A binder at this site has to meet helices and strands whose exposed side chains mix hydrocarbon, histidine rings and charges of both signs. Covering nonpolar surface can pay, but any polar group buried along with it needs a partner to replace the water it loses. The target is an antibiotic biosynthesis monooxygenase from Colwelliaceae, possibly a single domain of it, and the binder is a nanobody. Every structure and every verdict on binding here comes from computation, not measurement.

Target sequence: MKSALLSIVLLLVTTYVQATPTNNKQVRESMKFGMQAVLIAAEGKGDELANFMLEASETVSKMDGCILYLVQQSLIDNSKVLVTELWDNKESHAASLTNEAVRAIIMKAKPIIIGMDHNPAKYIGGHGI

Starting nanobody: EVQLVESGGGVVQPGGSLRLSCVASRITISPLSIAWYRQTPGNQRDWLATIYFFGLLKYADSVKGRFTVSRDNAKNTVYLQMNSLRPEDTALYYCRDPIYDYWGQGTLVTVSS

Residues are numbered sequentially along each chain, not by an antibody scheme. Each trial mutates the parent, meaning the best design so far.

## Trial 1: L56Q

The L56Q variant, set against the parent, is predicted to be a weaker binder. In the parent, Leu56 of CDR2 lies against the target's strand residues Ile114 and Gly115. With glutamine there, the model cannot place the nanobody reliably. A polar amide is probably a poor substitute for leucine on this nonpolar patch, and Leu56 stays.

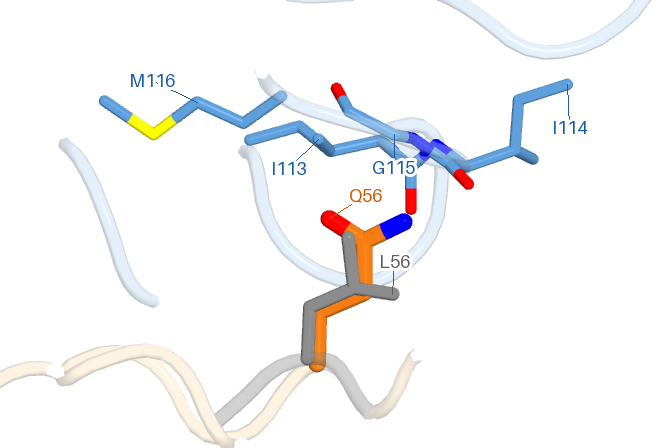
L56Q laid onto the parent's pose near the target's Ile114 and Gly115, with the old side chain gray, the new one orange and target residues blue. These views use one predicted model apiece and draw its polar contacts as dashes; some don't hold up in repeat predictions, and the text doesn't count them.

## Trial 2: Y100R

The computed effect of Y100R on binding is strongly detrimental. Tyr100 of CDR3 nestles among the target's Phe33, Lys90, His93 and Ala94, and hydrogen bonds to His93 and the backbone of Ala94. The arginine variant has no dependable binding mode. Arginine lacks the ring that seems to fit here, and it would bring positive charge close to Lys90.

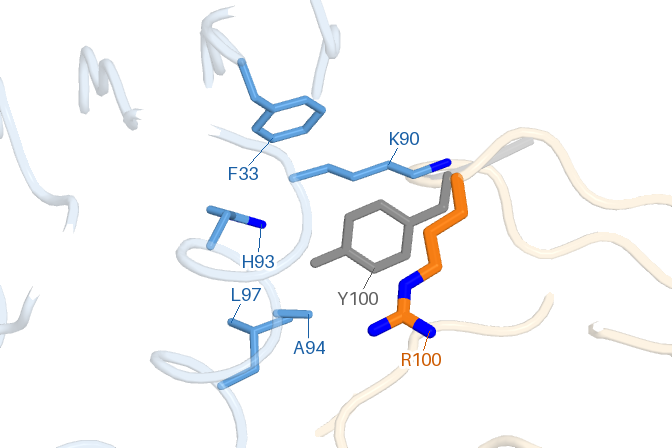
Y100R overlaid on the parent's pose, with the target's Phe33, Lys90, His93 and Ala94.

## Trial 3: Y100D

In the model, Y100D seems to hurt binding, though less than arginine does. The nanobody's Asp100 forms a salt bridge with the target's Lys90 but gives up tyrosine's packing and both hydrogen bonds. The charge pair appears to repay only part of that loss.

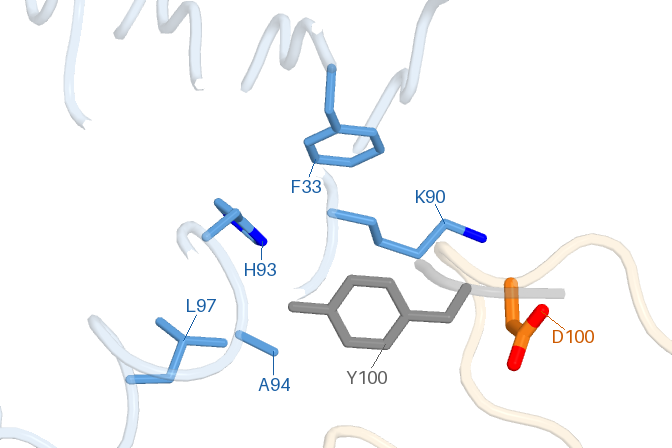
Y100D beside the target's Phe33, Lys90, His93 and Ala94.

## Trial 4: I99K

With I99K, predicted binding drops sharply. Ile99 of CDR3 rests on Met35 and His118 on the target's strands, and the lysine variant finds no convincing placement. The likely cost is putting a charged amine where a branched hydrocarbon covered a methionine and a histidine ring. Ile99 is kept.

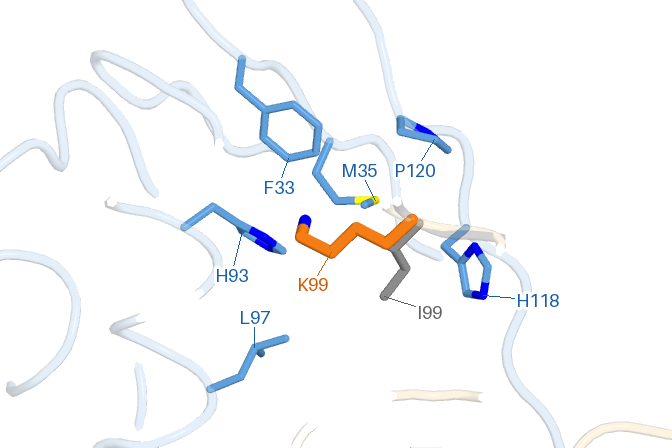
I99K superposed on the parent's pose, with target residues including Met35 and His118.

## Trial 5: Y100S

The Y100S variant is predicted to bind far more weakly than the parent, and its position on the target is uncertain. Serine keeps a hydroxyl but holds it close to the nanobody's backbone. It presumably cannot span the space that tyrosine fills between the target's Phe33, His93 and Ala94.

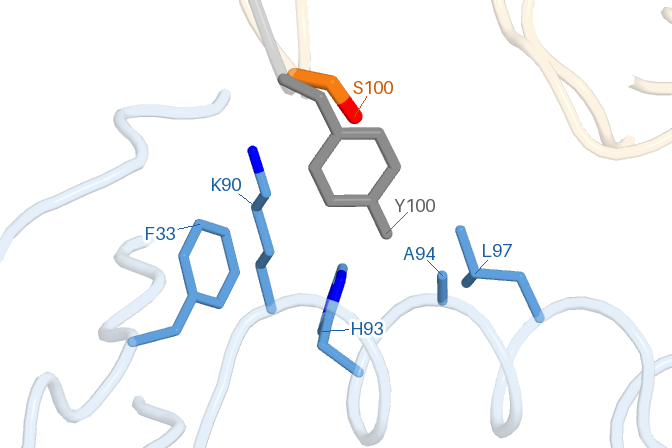
Y100S laid onto the parent's pose among the target's Phe33, Lys90, His93 and Ala94.

## Trial 6: Y52V

The modelled effect of Y52V is neutral. Tyr52 of CDR2 contacts the target's Met116 and His118 and hydrogen bonds to the Met116 backbone, whereas valine only grazes Met116. The nanobody's Lys58 picks up a hydrogen bond to that same backbone, which may offset the loss. Tyrosine looks dispensable here, but with no gain the parent stands.

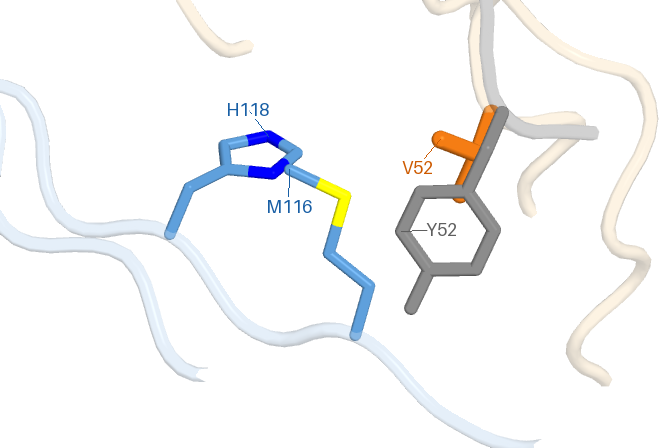
Y52V next to the target's Met116 and His118.

## Trial 7: F54G

F54G seems to hurt predicted binding severely. Phe54 of CDR2 sits against the target's Ile106, Ile113 and Met116, a hydrophobic cluster drawn from a helix, a loop and a strand. With glycine, the model settles on no clear complex. Removing the ring probably leaves that cluster uncovered, and may loosen CDR2 as well.

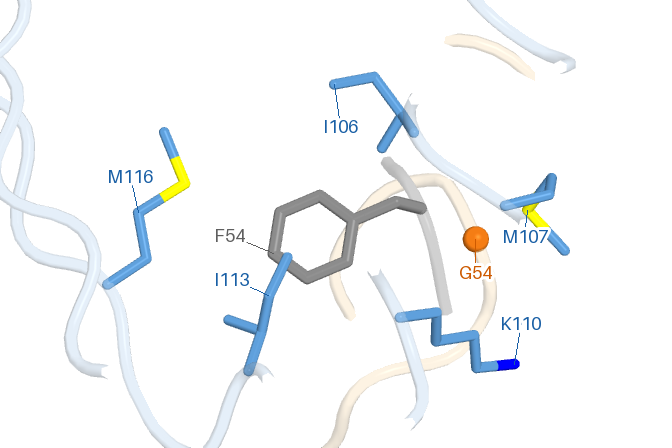
F54G overlaid on the parent's pose, with target residues including Ile106, Ile113 and Met116.

## Trial 8: Y100P

With Y100P, binding falls steeply in the model, and no trustworthy arrangement emerges. Proline's small ring folds back onto its own backbone and restricts the shape of CDR3. It is unlikely to reproduce tyrosine's reach or its hydrogen bonds to the target's His93 and Ala94.

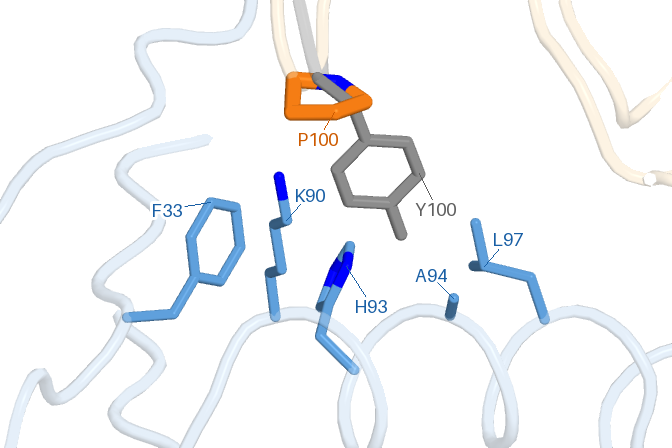
Y100P superposed on the parent's pose by the target's Phe33, Lys90, His93 and Ala94.

## Trial 9: Y100T

Against the parent, Y100T is expected to be a much weaker binder, again without a reliable placement. Threonine offers a hydroxyl and a methyl group but is still short. Together, the substitutions at nanobody position 100 suggest that the site favors a large ring with a hydrogen bonding tip, so Tyr100 stays.

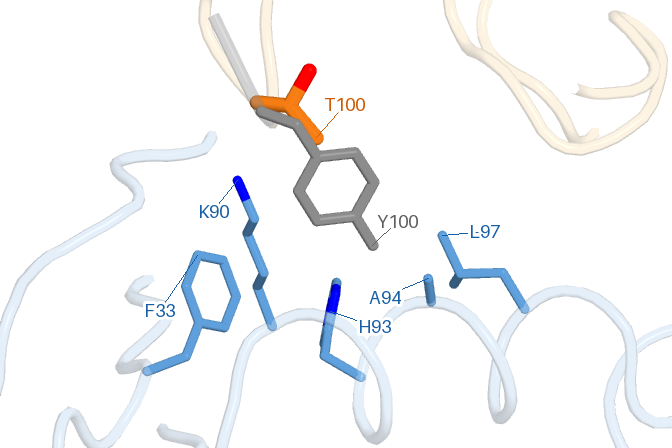
Y100T laid onto the parent's pose near the target's Phe33, Lys90, His93 and Ala94.

## Trial 10: F54H

The predicted effect of F54H is strongly detrimental, and the model is unsure how the variant sits. Histidine keeps a flat ring in CDR2, but one that is smaller and more polar than phenylalanine's. Read alongside glycine, this implies that the target's Ile106, Ile113 and Met116 need nonpolar bulk. Phe54 is retained.

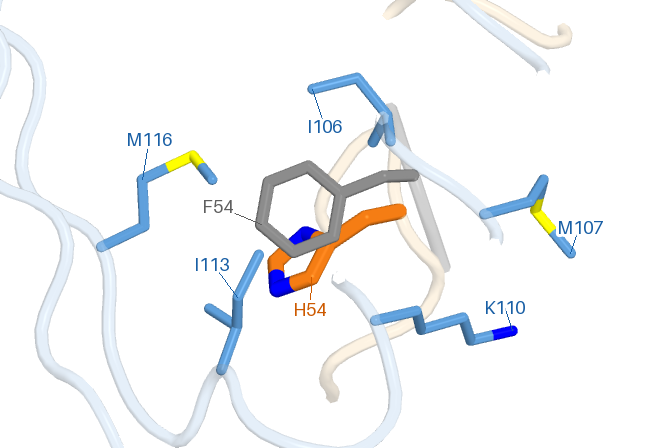
F54H with the target's Ile106, Met107, Lys110, Ile113 and Met116.

## Trial 11: T28D

T28D seems to help binding in the model. Thr28 of CDR1 has no lasting contact with the target, while aspartate just brushes the target's Thr98. Elsewhere, the nanobody's Phe54 gains contact with the target's Lys110. These small changes do not clearly explain the improvement. The variant becomes the parent.

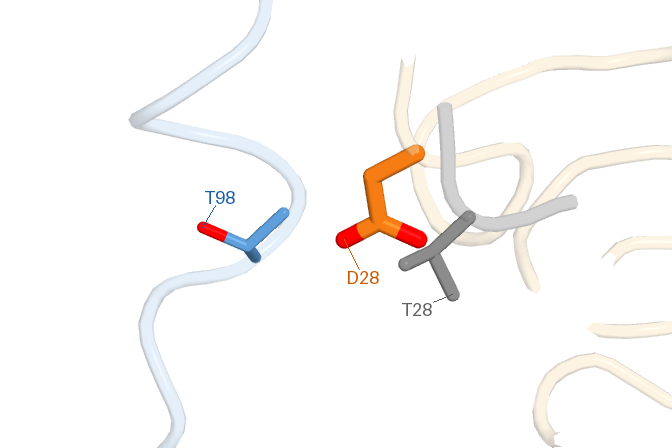
T28D near the target's Thr98.

## Trial 12: S30R

With S30R, predicted binding rises. Ser30 of CDR1 only skims the target's Thr98 and Arg103, whereas arginine lies against Thr98 and forms a salt bridge with the target's Glu100. A longer polar side chain plausibly suits this helical surface, although the trial does not separate reach from charge. Arg30 joins Asp28 in the new parent.

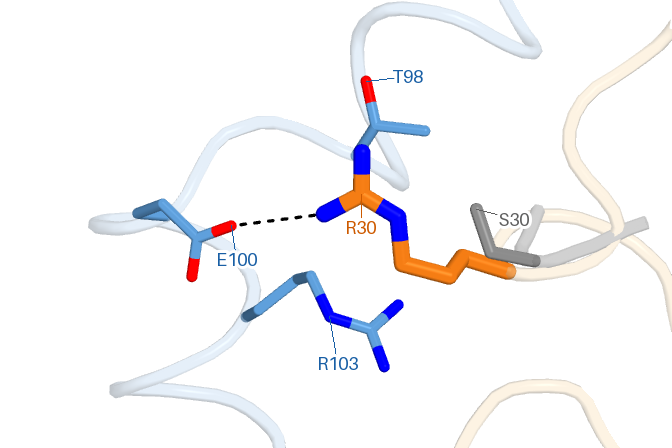
S30R alongside the target's Thr98, Glu100 and Arg103.

## Trial 13: P31W

The P31W variant is predicted to be a far weaker binder than the parent. Pro31 of CDR1 touches the target's Ala94, Leu97 and Thr98. Tryptophan keeps the last two, loses Ala94 and reaches the target's Arg103, while the nanobody's Arg30 loses both its Thr98 contact and its salt bridge to Glu100. The bulky indole probably crowds the loop out of its fit, so Pro31 stays.

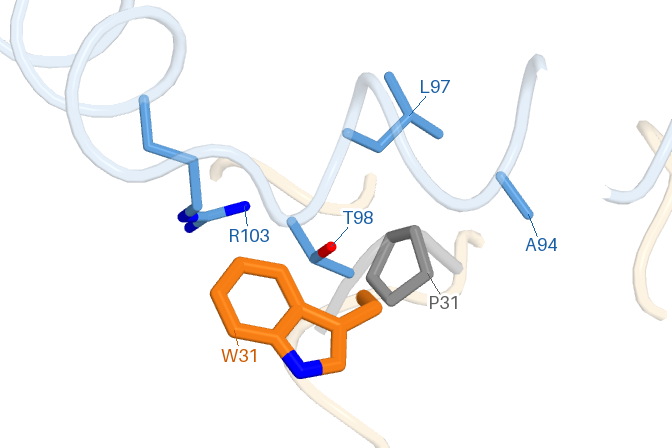
P31W against the target's Ala94, Leu97, Thr98 and Arg103.

## Trial 14: P31A and Y52F

The computed effect of P31A and Y52F together is favorable. In CDR1, Ala31 keeps only the target's Ala94 from among proline's contacts. In CDR2, Phe52 still rests on the target's Met116 but loses His118 and the backbone hydrogen bond.

Nearby, the nanobody's Asp28 settles against the target's Thr98, its Ser33 hydrogen bonds to the target's His118, and its Phe53 also reaches that histidine. In exchange, the nanobody's Phe54, Leu56 and Ile99 lose contact with the target's Met116, Gly115 and Met35, respectively. Slightly smaller side chains may let the loops reseat, but neither mutation is tested alone, so neither can take the credit. Both carry forward.

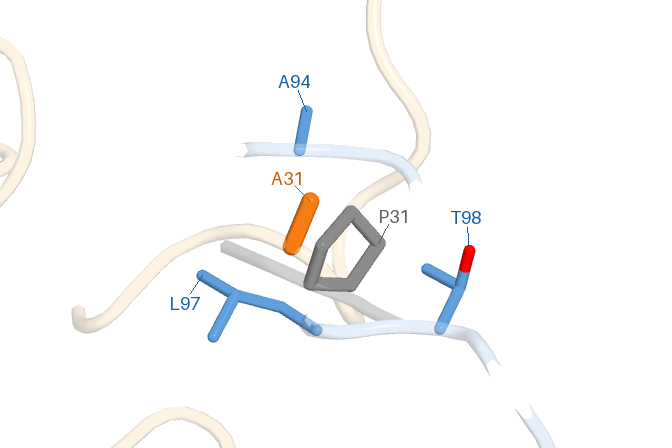
P31A with the target's Ala94, Leu97 and Thr98.

## Trial 15: P98L

By prediction, P98L seems to help binding. Both proline and leucine at this CDR3 position contact the target's His118. The nanobody's Phe52 now reaches His118 too, while its Ile99 loses a contact with the target's Leu97. Releasing proline's backbone constraint may let the loops close better around the histidine, though the contacts do not establish this. Leu98 enters the parent.

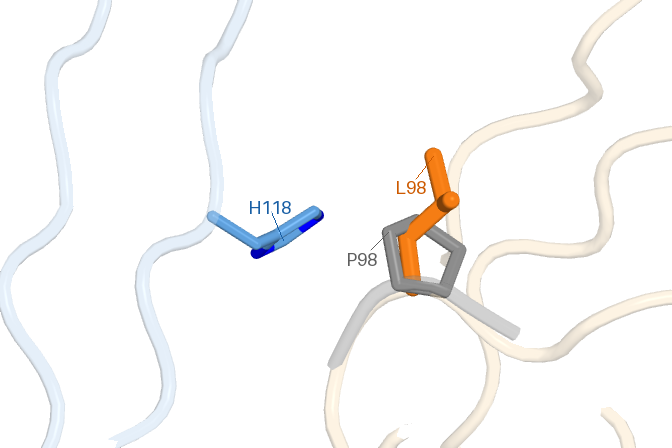
P98L beside the target's His118.

## Trial 16: G55K

With G55K, modelled binding holds steady. Glycine and lysine at this CDR2 position both make only glancing contact with the target's Lys110. The new side chain can probably stay in solvent, adding little packing and avoiding the like charge. The parent keeps Gly55.

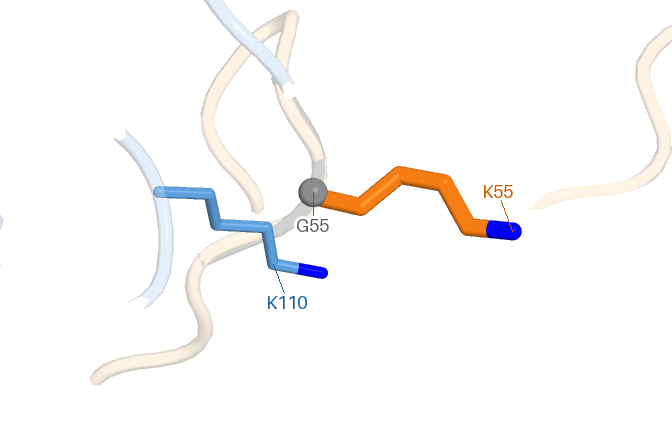
G55K near the target's Lys110.

## Trial 17: L98R

The L98R variant is predicted to bind about as well as the parent. Leu98 of CDR3 presses against the target's His118, while arginine only brushes His118 and Pro120. Since such different side chains fare alike, the earlier gain may owe more to removing proline than to leucine's packing. Leu98 remains.

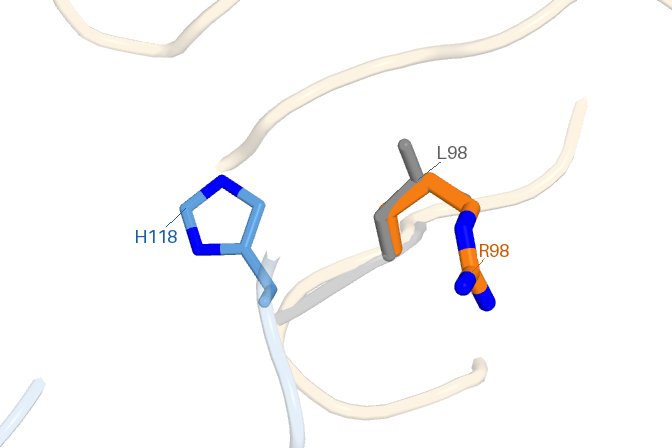
L98R next to the target's His118.

## Trial 18: R30Q

The predicted effect of R30Q is neutral. In the parent, Arg30 of CDR1 contacts the target's Thr98 and Arg103 and pairs with Glu100, at the price of sitting near Arg103's positive charge. Gln30 loses Thr98 and the salt bridge, but stays against Arg103 and hydrogen bonds to it through the nanobody's backbone, as Phe53 now does too. These bonds and the relief of repulsion may balance the loss, so the salt bridge does not look essential. Arg30 is kept.

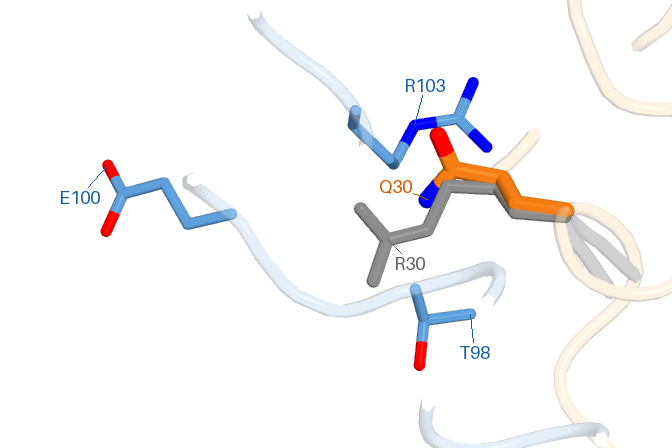
R30Q with the target's Thr98, Glu100 and Arg103.

## What the target wants

The best design carries T28D, S30R, P31A, Y52F and P98L. It is predicted to bind far better than the starting nanobody, and its interface is modelled with confidence.

Final nanobody: EVQLVESGGGVVQPGGSLRLSCVASRIDIRALSIAWYRQTPGNQRDWLATIFFFGLLKYADSVKGRFTVSRDNAKNTVYLQMNSLRPEDTALYYCRDLIYDYWGQGTLVTVSS

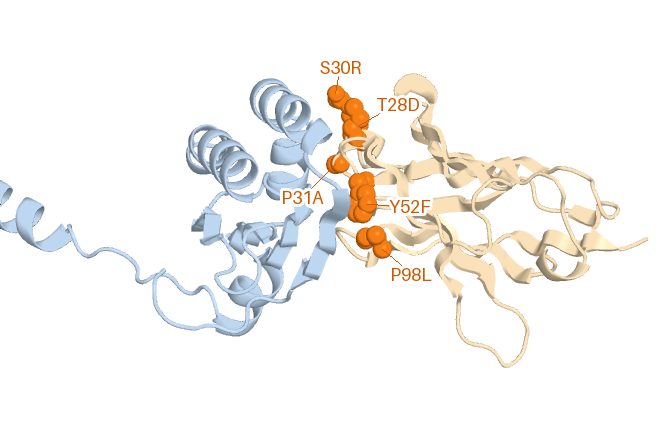
The final complex, with the target pale blue, the nanobody pale orange and the side chains that differ from the start as orange spheres.

The predictions favor aromatic anchors at nanobody positions 100 and 54. Tyr100 packs and hydrogen bonds in the site formed by the target's Phe33, Lys90, His93 and Ala94, while Phe54 covers the target's Ile106, Lys110, Ile113 and Met116. Nonpolar side chains are also preferred at nanobody positions 56 and 99, on the evidence of one substitution each. The target's His118 gathers contacts from the nanobody's Ser33, Phe52, Phe53, Leu98 and Ile99.

In CDR1, the predictions favor aspartate at 28, a long polar residue such as arginine or glutamine at 30, and a small residue at 31. Nanobody position 52 accepts valine or phenylalanine, 55 tolerates lysine, and 98 does as well with arginine as with leucine. The changes to avoid are shrinking or charging the anchors, adding polarity at 54, 56 or 99, forcing bulk into 31, and returning proline to 98.